# Mutations in an antibody Fv directed at Cas2

The chemical problem at this site is to bind a largely helical surface where small hydrophobic patches lie among lysines and arginines. These long side chains present both a positive charge and a nonpolar stem, and a binder has to accommodate each. The target is the CRISPR-associated endoribonuclease Cas2 from Pyrodictiaceae, and the binder is an antibody Fv. All structures and binding effects described here are computed predictions, not measurements.

Target sequence: MIVIVAYDISDDYKRDRAAKLLLSMGFQRIQRSLYAARGGREKARQVAAALKRIIDPVTDRVDIILVHDHTWETRIVIGEGANIPGAKPKPGVTLA

Starting design: VH: QVQLQQSGGGLVQPGGSMKIFCAASGFLSKFYAVDWVRQSPEKGLEWVAEIFLKGFSYETYYAESVKGRFTITRDDSKSRMSLQMNSLRAEDTGIYYCSGWLDDLEYWGQGTTVTVSS VL: DIQLTQTPLSLPVSLGDQASISCRSSQSLGDSSLNNPLHWYLQKPGQSPKLLIYKASNRASGVPDRFSGSGSGTDFTLKISSVEAEDLGVYFCSQSISFLTFGGGTKLEIK

A model of the two together, with the target as the first chain:
Amino acid sequence: MIVIVAYDISDDYKRDRAAKLLLSMGFQRIQRSLYAARGGREKARQVAAALKRIIDPVTDRVDIILVHDHTWETRIVIGEGANIPGAKPKPGVTLA
Amino acid sequence: QVQLQQSGGGLVQPGGSMKIFCAASGFLSKFYAVDWVRQSPEKGLEWVAEIFLKGFSYETYYAESVKGRFTITRDDSKSRMSLQMNSLRAEDTGIYYCSGWLDDLEYWGQGTTVTVSS
Amino acid sequence: DIQLTQTPLSLPVSLGDQASISCRSSQSLGDSSLNNPLHWYLQKPGQSPKLLIYKASNRASGVPDRFSGSGSGTDFTLKISSVEAEDLGVYFCSQSISFLTFGGGTKLEIK
């Protein structure tokens, strides 16, 4: 299972804290506000609890999505994303 | 100044039920999360349950060892949190602390002893 | 869950000694004191844990200057520059990233 975290956080300080938190929990930065890590429901619960301590429930939003490894590994990636800080290089697209 | 005052506790038989309370002096609604933590000689400090503020729909989380037996609730209008403990076991014996996180500071209650023994 | 490992489990000292207690996390807690949600508590017999150091290096209100915290990432240290009698008790580290977890404790006691 892969845990995907997407967020929209208004405050710059809180947004930086969220990014650092996700990195410290073993997430990889995929896009500026999109992170992924190997893990299941327990990791998703852990992340949800942690982000609730950071975000504003009125102005901010976090989506946490669980997908199977195959679904994640076969995702279609378009563009290089050269301006994404700390992101890994774009993986090759594999079509069956 | 925020103070957490606990009440309830005492002796209960295995399989029994008990409810313990934690009152905040007028500031419970400002806590992002409020927790129960217990302490025993065998396991030390062990997190039990957590409840989030109204903006997160008072969502709750439980340690696996108490899931399905314990219920944490939060009443912001009374500045009070409670822990309903059902189907109590000897291993639930310990000192129960409430704890709340406000800004960068964590506040603790004084502790409530729960003894599960025949 | 984030596991915290404290060493030593027991630390016998003479009054006036320096003392050092280590807390190691199973995963990184951050890279600076502003984002290190690692906290230190002292528990005296019959009392609840009392906050000494929050966010790895910040002394709580009323805590003497002889207490200092340091560290980041996975390795954290609490130091007492000159142990006094009121410093005796059990020291715990804790993390507050997600679901509170605690170190096993370090008993500071007279030799």
């Amino acid at each position: 299972m892969i845990v995907i975290v997407a967020y929209d956080i208004s405050d710059d300080y809180k947004r930086d804290r969220a990014a650092k938190l996700l990195l410290s929990m073993g997430f990889q930065r995929i896009q500026r506000s999109l992170y992924a890590a190997r893990g299941g429901r327990e990791k998703a619960r852990q992340v949800a609890a942690a982000l609730k301590r950071i975000i504003d429930p009125v102005t901010d939003r976090v989506d946490i999505i669980l997908v199977h490894d195959h679904t994640w590994e076969t995702r279609i990636v378009i563009g290089e994303g050269a301006n994404i800080p700390g992101a890994k290089p774009k993986p090759g697209v594999t079509l069956a | 100044q925020v103070q957490l005052q606990q009440s309830g506790g005492g002796l209960v038989q295995p399989g029994g039920s008990m409810k313990i309370f934690c009152a905040a002096s007028g500031f419970l609604s400002k806590f992002y999360a409020v927790d129960w933590v217990r302490q025993s000689p065998e396991k030390g400090l062990e997190w039990v349950a957590e409840i989030f503020l109204k903006g997160f729909s008072y969502e709750t989380y439980y340690a696996e060892s108490v899931k399905g037996r314990f219920t944490i609730t939060r009443d912001d209008s009374k500045s009070r949190m409670s822990l309903q403990m059902n189907s109590l076991r000897a291993e639930d014996t310990g000192i129960y602390y409430c704890s709340g996180w406000l800004d960068d500071l964590e506040y603790w209650g004084q502790g409530t002893t729960v003894t599960v023994s025949s | 869950d984030i596991q915290l490992t404290q060493t030593p489990l027991s630390l016998p000292v003479s009054l006036g000694d320096q003392a050092s207690i280590s807390c190691r996390s199973s995963q990184s807690l951050g890279d600076s004191s502003l984002n290190n949600p690692l906290h230190w508590y002292l528990q005296k017999p019959g009392q609840s844990p009392k906050l000494l150091i929050y966010k790895a290096s910040n002394r709580a209100s009323g805590v003497p200057d002889r207490f200092s915290g340091s560290g980041s990432g996975t390795d954290f240290t609490l130091k007492i520059s000159s142990v006094e009698a009121e410093d005796l008790g059990v020291y715990f580290c804790s993390q507050s990233i997600s679901f509170l977890t605690f170190g096993g404790g370090t008993k500071l006691e007279i030799k």

Numbering is sequential along each chain and follows no antibody scheme. In the starting model, heavy D35 and E50 form salt bridges with target R53, and heavy E59 forms one with target K52. Heavy F52, F56 and Y61 lie along a stretch from target R45 to P57, while light I97, S98 and F99 in CDR-L3 together cover target L21, R45, Q46, A49 and A50. Each design adds one mutation to the template, meaning the best design so far, and is compared with it.

(1) All told, the heavy F52Y variant is predicted to bind the target more weakly. In the template, this CDR-H2 phenylalanine rests against target A49 and K52. Tyrosine keeps the ring but adds a hydroxyl, which may be hard to accommodate against a methyl group and a lysine stem. The variant cannot be placed reliably on the target, so this explanation is tentative.

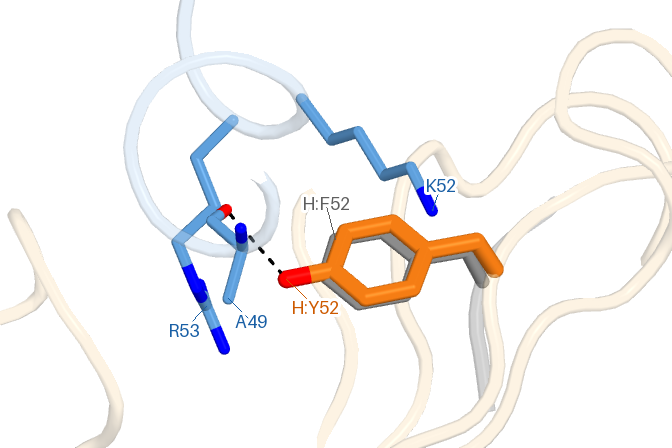
Heavy F52Y, with the old side chain in gray, the new one in orange, and target A49, K52 and R53 in blue. Each close-up shows one of several predicted models, with close polar atoms joined by dashes; the description keeps to bonds found in a majority of the models.

(2) If light I97W is applied to the template, binding is expected to go down. The CDR-L3 isoleucine makes a hydrophobic contact with target L21. The much larger indole may not fit against this helix, although the variant yields no dependable bound structure in which to check for crowding.

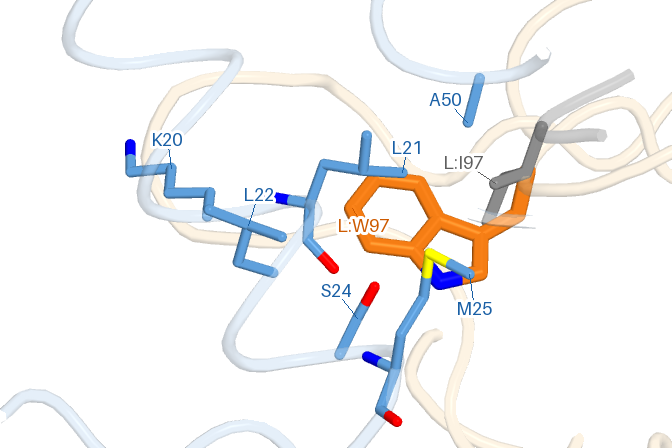
Light I97W, with the variant laid onto the earlier design's pose, beside target K20, L21, L22, S24, M25 and A50.

(3) The heavy F52N variant, built from the same template, is modelled as the weaker binder. Asparagine substitutes a short polar amide for the ring that covers target A49 and K52. Loss of nonpolar contact is a plausible cause, but where the asparagine would sit is uncertain.

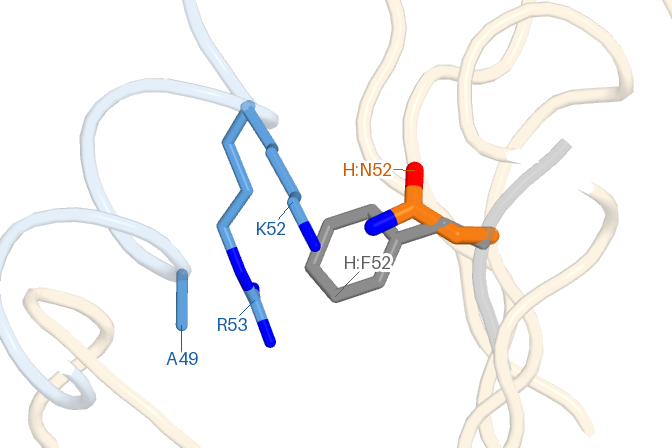
Heavy F52N beside target A49, K52 and R53.

(4) Relative to the template, heavy G55S is predicted to be detrimental to binding. This CDR-H2 glycine only grazes target P57, and the variant's placement is too uncertain to assign new contacts. Glycine may permit a loop conformation that serine disfavors, or there may be little room for a side chain.

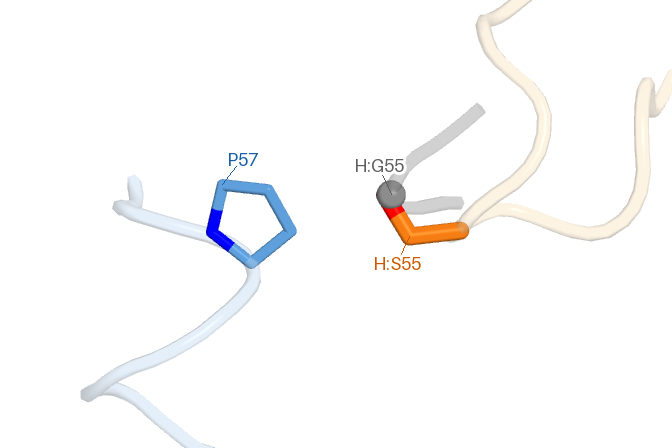
Heavy G55S beside target P57.

(5) After heavy Y32R, the Fv is predicted to bind more tightly. The CDR-H1 tyrosine makes only glancing contact with target K14, K52 and I55. Arginine instead lies against target R53 and hydrogen-bonds to the backbone of target K52, R53 and I55. These residues sit where a helix gives way to a loop, a place where carbonyl oxygens often lack partners and suit a positively charged donor. The new bonds appear to outweigh any repulsion from nearby target K14. This design becomes the template.

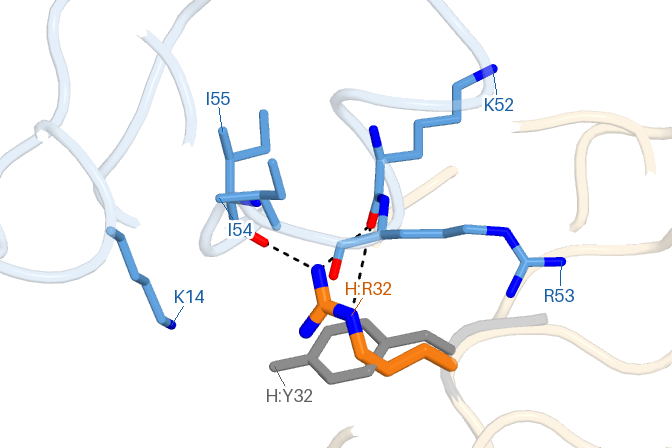
Heavy Y32R with target K14, K52, R53, I54 and I55.

(6) The computed affinity of the heavy F52S variant decreases. Serine keeps no persistent contact with the target, leaving target A49 and K52 without the ring. Elsewhere, light S98 gains a hydrogen bond from its backbone to target R53, but light S33 loses its hydrogen bond to target K20 and light F99 loses contact with target Q46. Removing the ring thus seems to shift the light chain's fit as well.

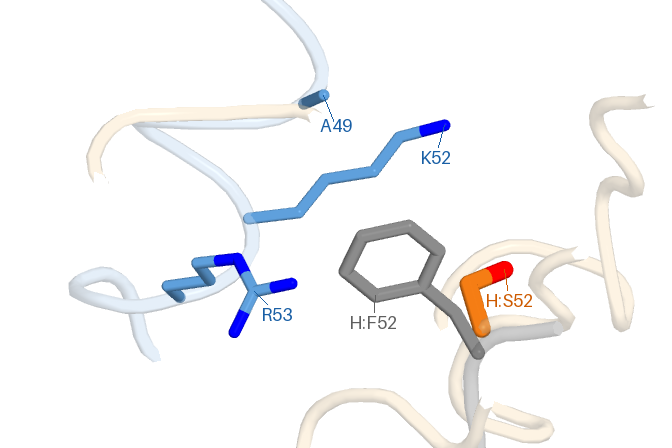
Heavy F52S beside target A49, K52 and R53.

(7) Overall, the heavy E106Y variant is predicted to bind the target more strongly. The CDR-H3 glutamate has no regular partner on the target, whereas tyrosine hydrogen-bonds to target R53. Light S33 and L34 settle against target K20 and L21, respectively, and the light S98 backbone bonds to target R53. In exchange, target R53 loses its salt bridge with heavy D35 and its backbone bond with heavy R32, and heavy Y61 leaves target A49. A neutral group that reaches the arginine may be worth more than a negative charge that does not, though the wider rearrangement could also contribute. The mutation joins heavy Y32R in the template.

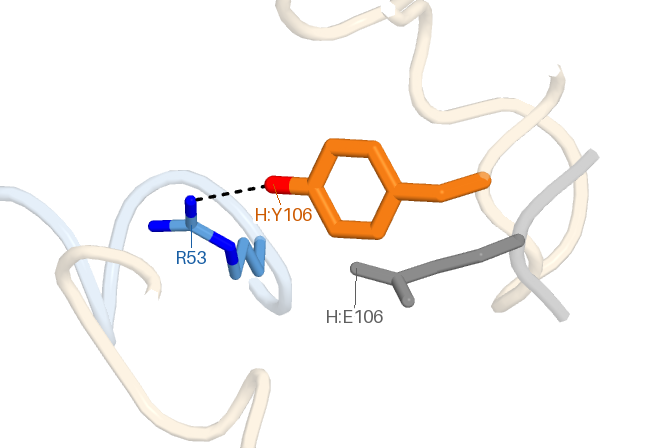
Heavy E106Y with target R53.

(8) If light I97V is applied, predicted binding stays about flat. Valine is one carbon smaller and only brushes target L21, A50 and R53, where isoleucine sits against target L21. Heavy Y61 meanwhile regains contact with target A49, which may offset the loss. The template keeps isoleucine.

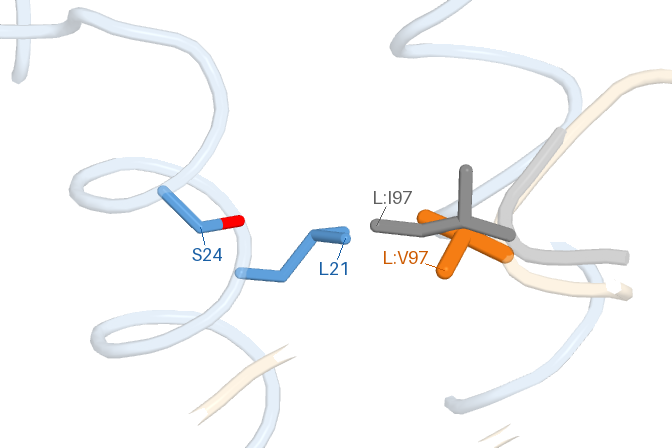
Light I97V beside target L21 and S24.

(9) The heavy F52S variant, now built from the template carrying heavy Y106, is the weaker binder in the model. Serine scarcely reaches target K52 and gives up target A49. Heavy E59 no longer lies against target K52, and light S33 and L34 withdraw from target K20 and L21. Heavy D104 gains a salt bridge with target R17, and heavy R32 recovers its bond to the target R53 backbone, but these polar gains apparently do not repay the lost packing.

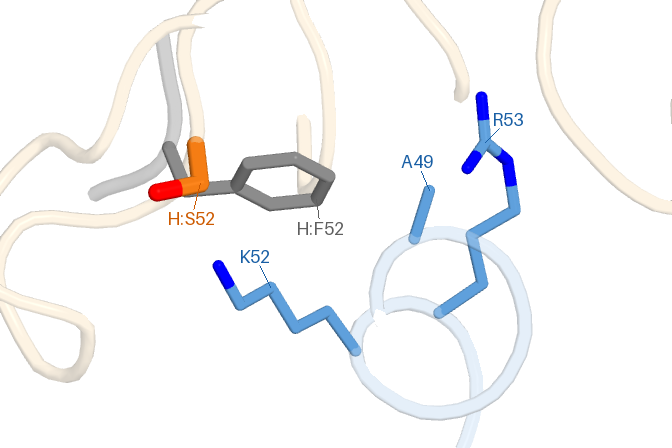
Heavy F52S with target A49, K52 and R53.

(10) Heavy F56V is predicted to be strongly detrimental relative to the template. This CDR-H2 phenylalanine spans target K52, I55 and P57, bridging the helix end and the following loop. Valine is probably too short to cover that surface, although no trustworthy bound arrangement emerges to show it.

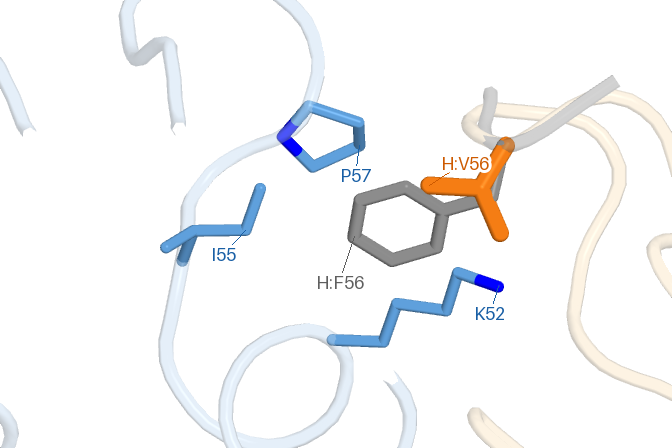
Heavy F56V beside target K52, I55 and P57.

(11) After heavy F56I, the Fv is expected to bind far more loosely. Isoleucine retains contact with target K52 and P57 but misses target I55. Packing is also lost between heavy E59 and target K52 and between light S98 and target Q46, while heavy D104 gains the salt bridge with target R17. Together with design 10, this suggests that hydrophobicity alone is insufficient here and that the reach and flat face of the ring matter.

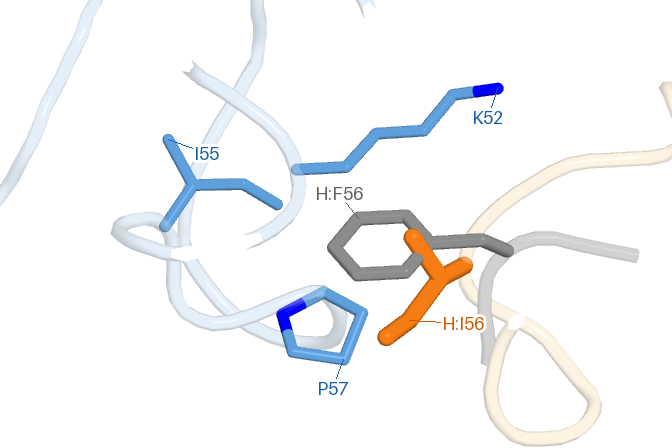
Heavy F56I beside target K52, I55 and P57.

(12) The heavy F52I variant's computed affinity decreases sharply. Isoleucine makes no lasting contact in place of the ring on target A49 and K52. The gains and losses elsewhere repeat those of design 9, with an added contact between light I97 and target M25. A side chain branched close to the backbone seems a poor substitute for phenylalanine, but the contacts do not explain why the penalty exceeds that of serine.

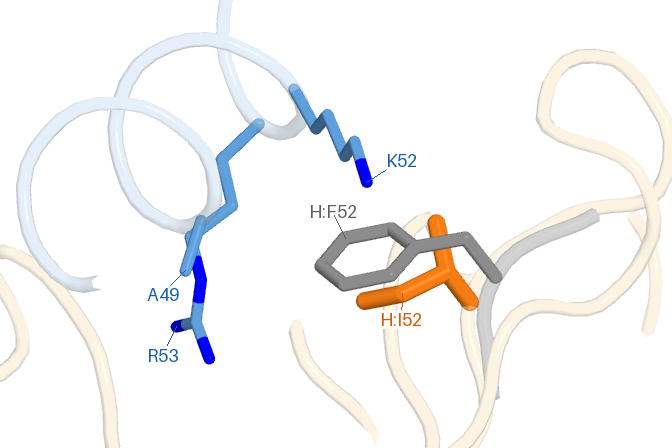
Heavy F52I beside target A49, K52 and R53.

(13) On balance, the heavy W101L variant is predicted to bind the target more strongly. Both tryptophan and leucine at this CDR-H3 position lie against target R53, and the only other change is that light L34 loses contact with target L21. The contacts therefore do not account for the gain. Possibly the smaller leucine fits more easily among the groups surrounding the arginine. The mutation is carried into the template.

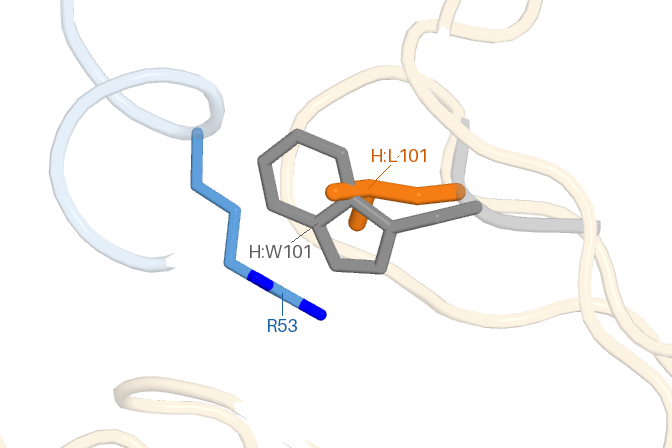
Heavy W101L with target R53.

(14) If heavy L105I is introduced, binding is expected to stay roughly level. Neither isomer at this CDR-H3 position engages the target consistently, which fits the lack of effect. A hydrogen bond appears between light N35 and target Y13 without evident benefit, and the template is unchanged.

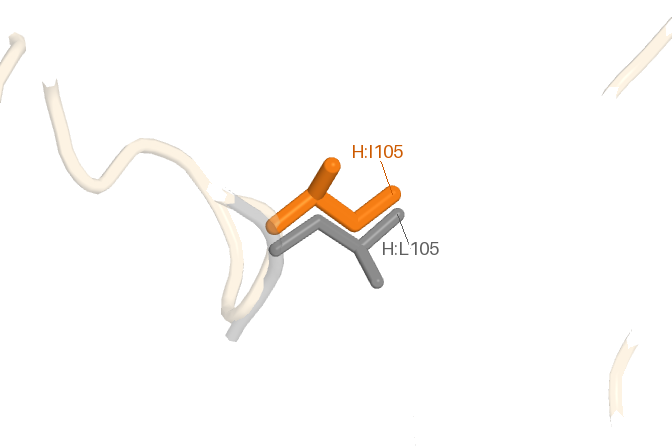
Heavy L105I, with no target residue close enough to be drawn.

(15) The heavy K30R variant is modelled as neither clearly stronger nor clearly weaker than the template. The mutation preserves a positive charge in CDR-H1, and neither side chain holds a target contact. Comparison with heavy R32 suggests that arginine helps in this loop when it can reach acceptors on the target. Lysine is retained.

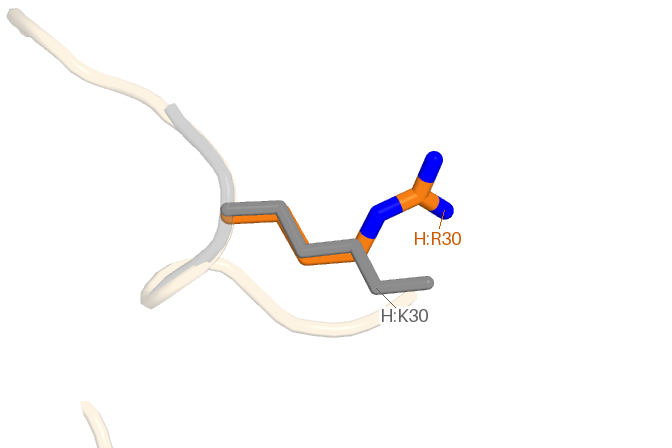
Heavy K30R, with no target residue near enough to appear.

(16) Relative to the template, light S33P is predicted to be about neutral for binding. The CDR-L1 serine only skims target K20, and proline has no sustained contact. So marginal an interaction presumably costs little to lose. The mutation is not adopted.

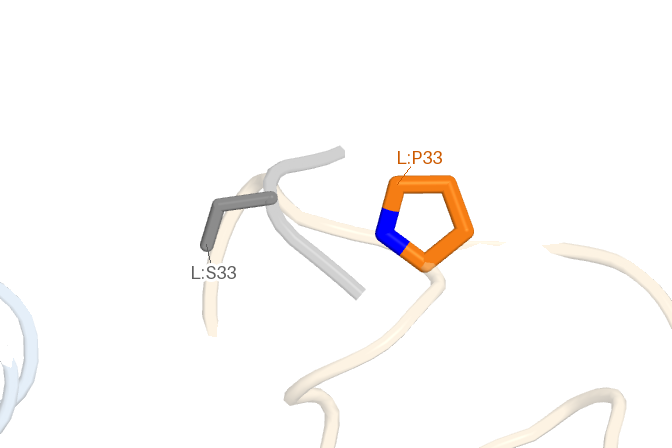
Light S33P, with the old binder laid onto the new pose and no target residue close enough to be drawn.

(17) After light D31E, the Fv is predicted to bind much as before. The CDR-L1 aspartate lies at the edge of contact with target K20. Despite its greater length, glutamate forms no salt bridge there and finds no other stable partner. Light L34 gains contact with target Y13, to no clear advantage, and the template keeps aspartate.

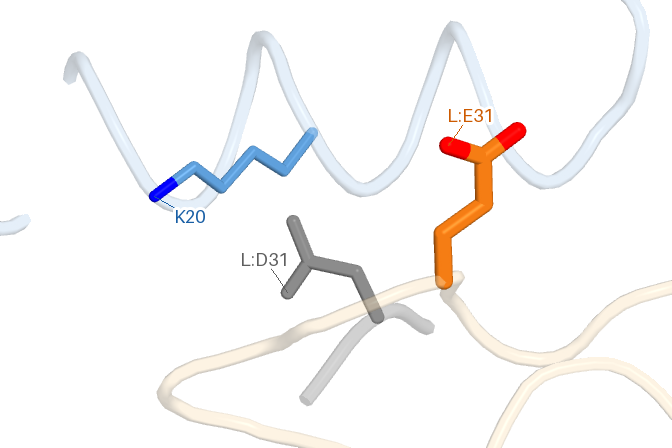
Light D31E with target K20.

The best design overall is design 13, which carries heavy Y32R, W101L and E106Y with the light chain unchanged. It is predicted to bind far better than the starting design, and its interface is modelled with moderate confidence.

Final design: VH: QVQLQQSGGGLVQPGGSMKIFCAASGFLSKFRAVDWVRQSPEKGLEWVAEIFLKGFSYETYYAESVKGRFTITRDDSKSRMSLQMNSLRAEDTGIYYCSGLLDDLYYWGQGTTVTVSS VL: DIQLTQTPLSLPVSLGDQASISCRSSQSLGDSSLNNPLHWYLQKPGQSPKLLIYKASNRASGVPDRFSGSGSGTDFTLKISSVEAEDLGVYFCSQSISFLTFGGGTKLEIK

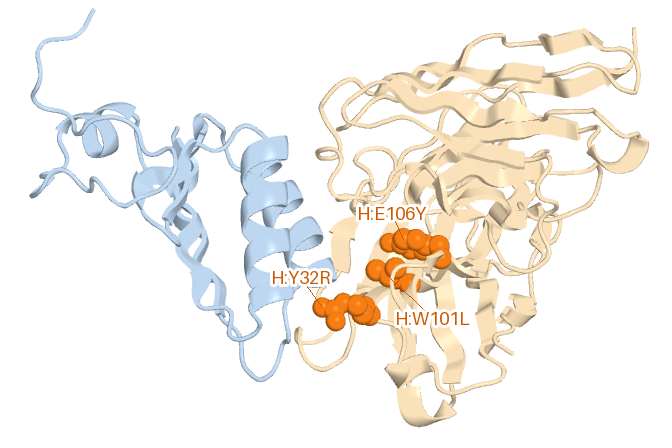
The whole final complex, with the target in pale blue, the binder in pale orange and the side chains that differ from the start as orange spheres.

The predictions favor a binder organized around target K52, R53 and the adjoining helix end. They favor arginine at heavy 32 to donate hydrogen bonds to the target backbone, tyrosine at heavy 106 to bond with target R53, and leucine over tryptophan at heavy 101 to lie against that same residue. In the final model, heavy E50, E59 and D104 form salt bridges with target R53, K52 and R17, respectively, while heavy Y61 and light S98 and F99 extend the interface along the helix toward target R45. None of these supporting residues is mutated, so their individual contributions remain untested.

For nonpolar contact, the predictions favor phenylalanine at heavy 52, over target A49 and K52, and at heavy 56, over target K52, I55 and P57. Light 97, near target L21, suits a modest aliphatic side chain such as isoleucine or valine. The changes to avoid are tyrosine, small polar residues or isoleucine at heavy 52, valine or isoleucine at heavy 56, serine in place of heavy G55, and tryptophan at light 97. Mutations at positions with little or no target contact mostly leave predicted binding unchanged, and a salt bridge gained elsewhere does not compensate for losing either CDR-H2 phenylalanine.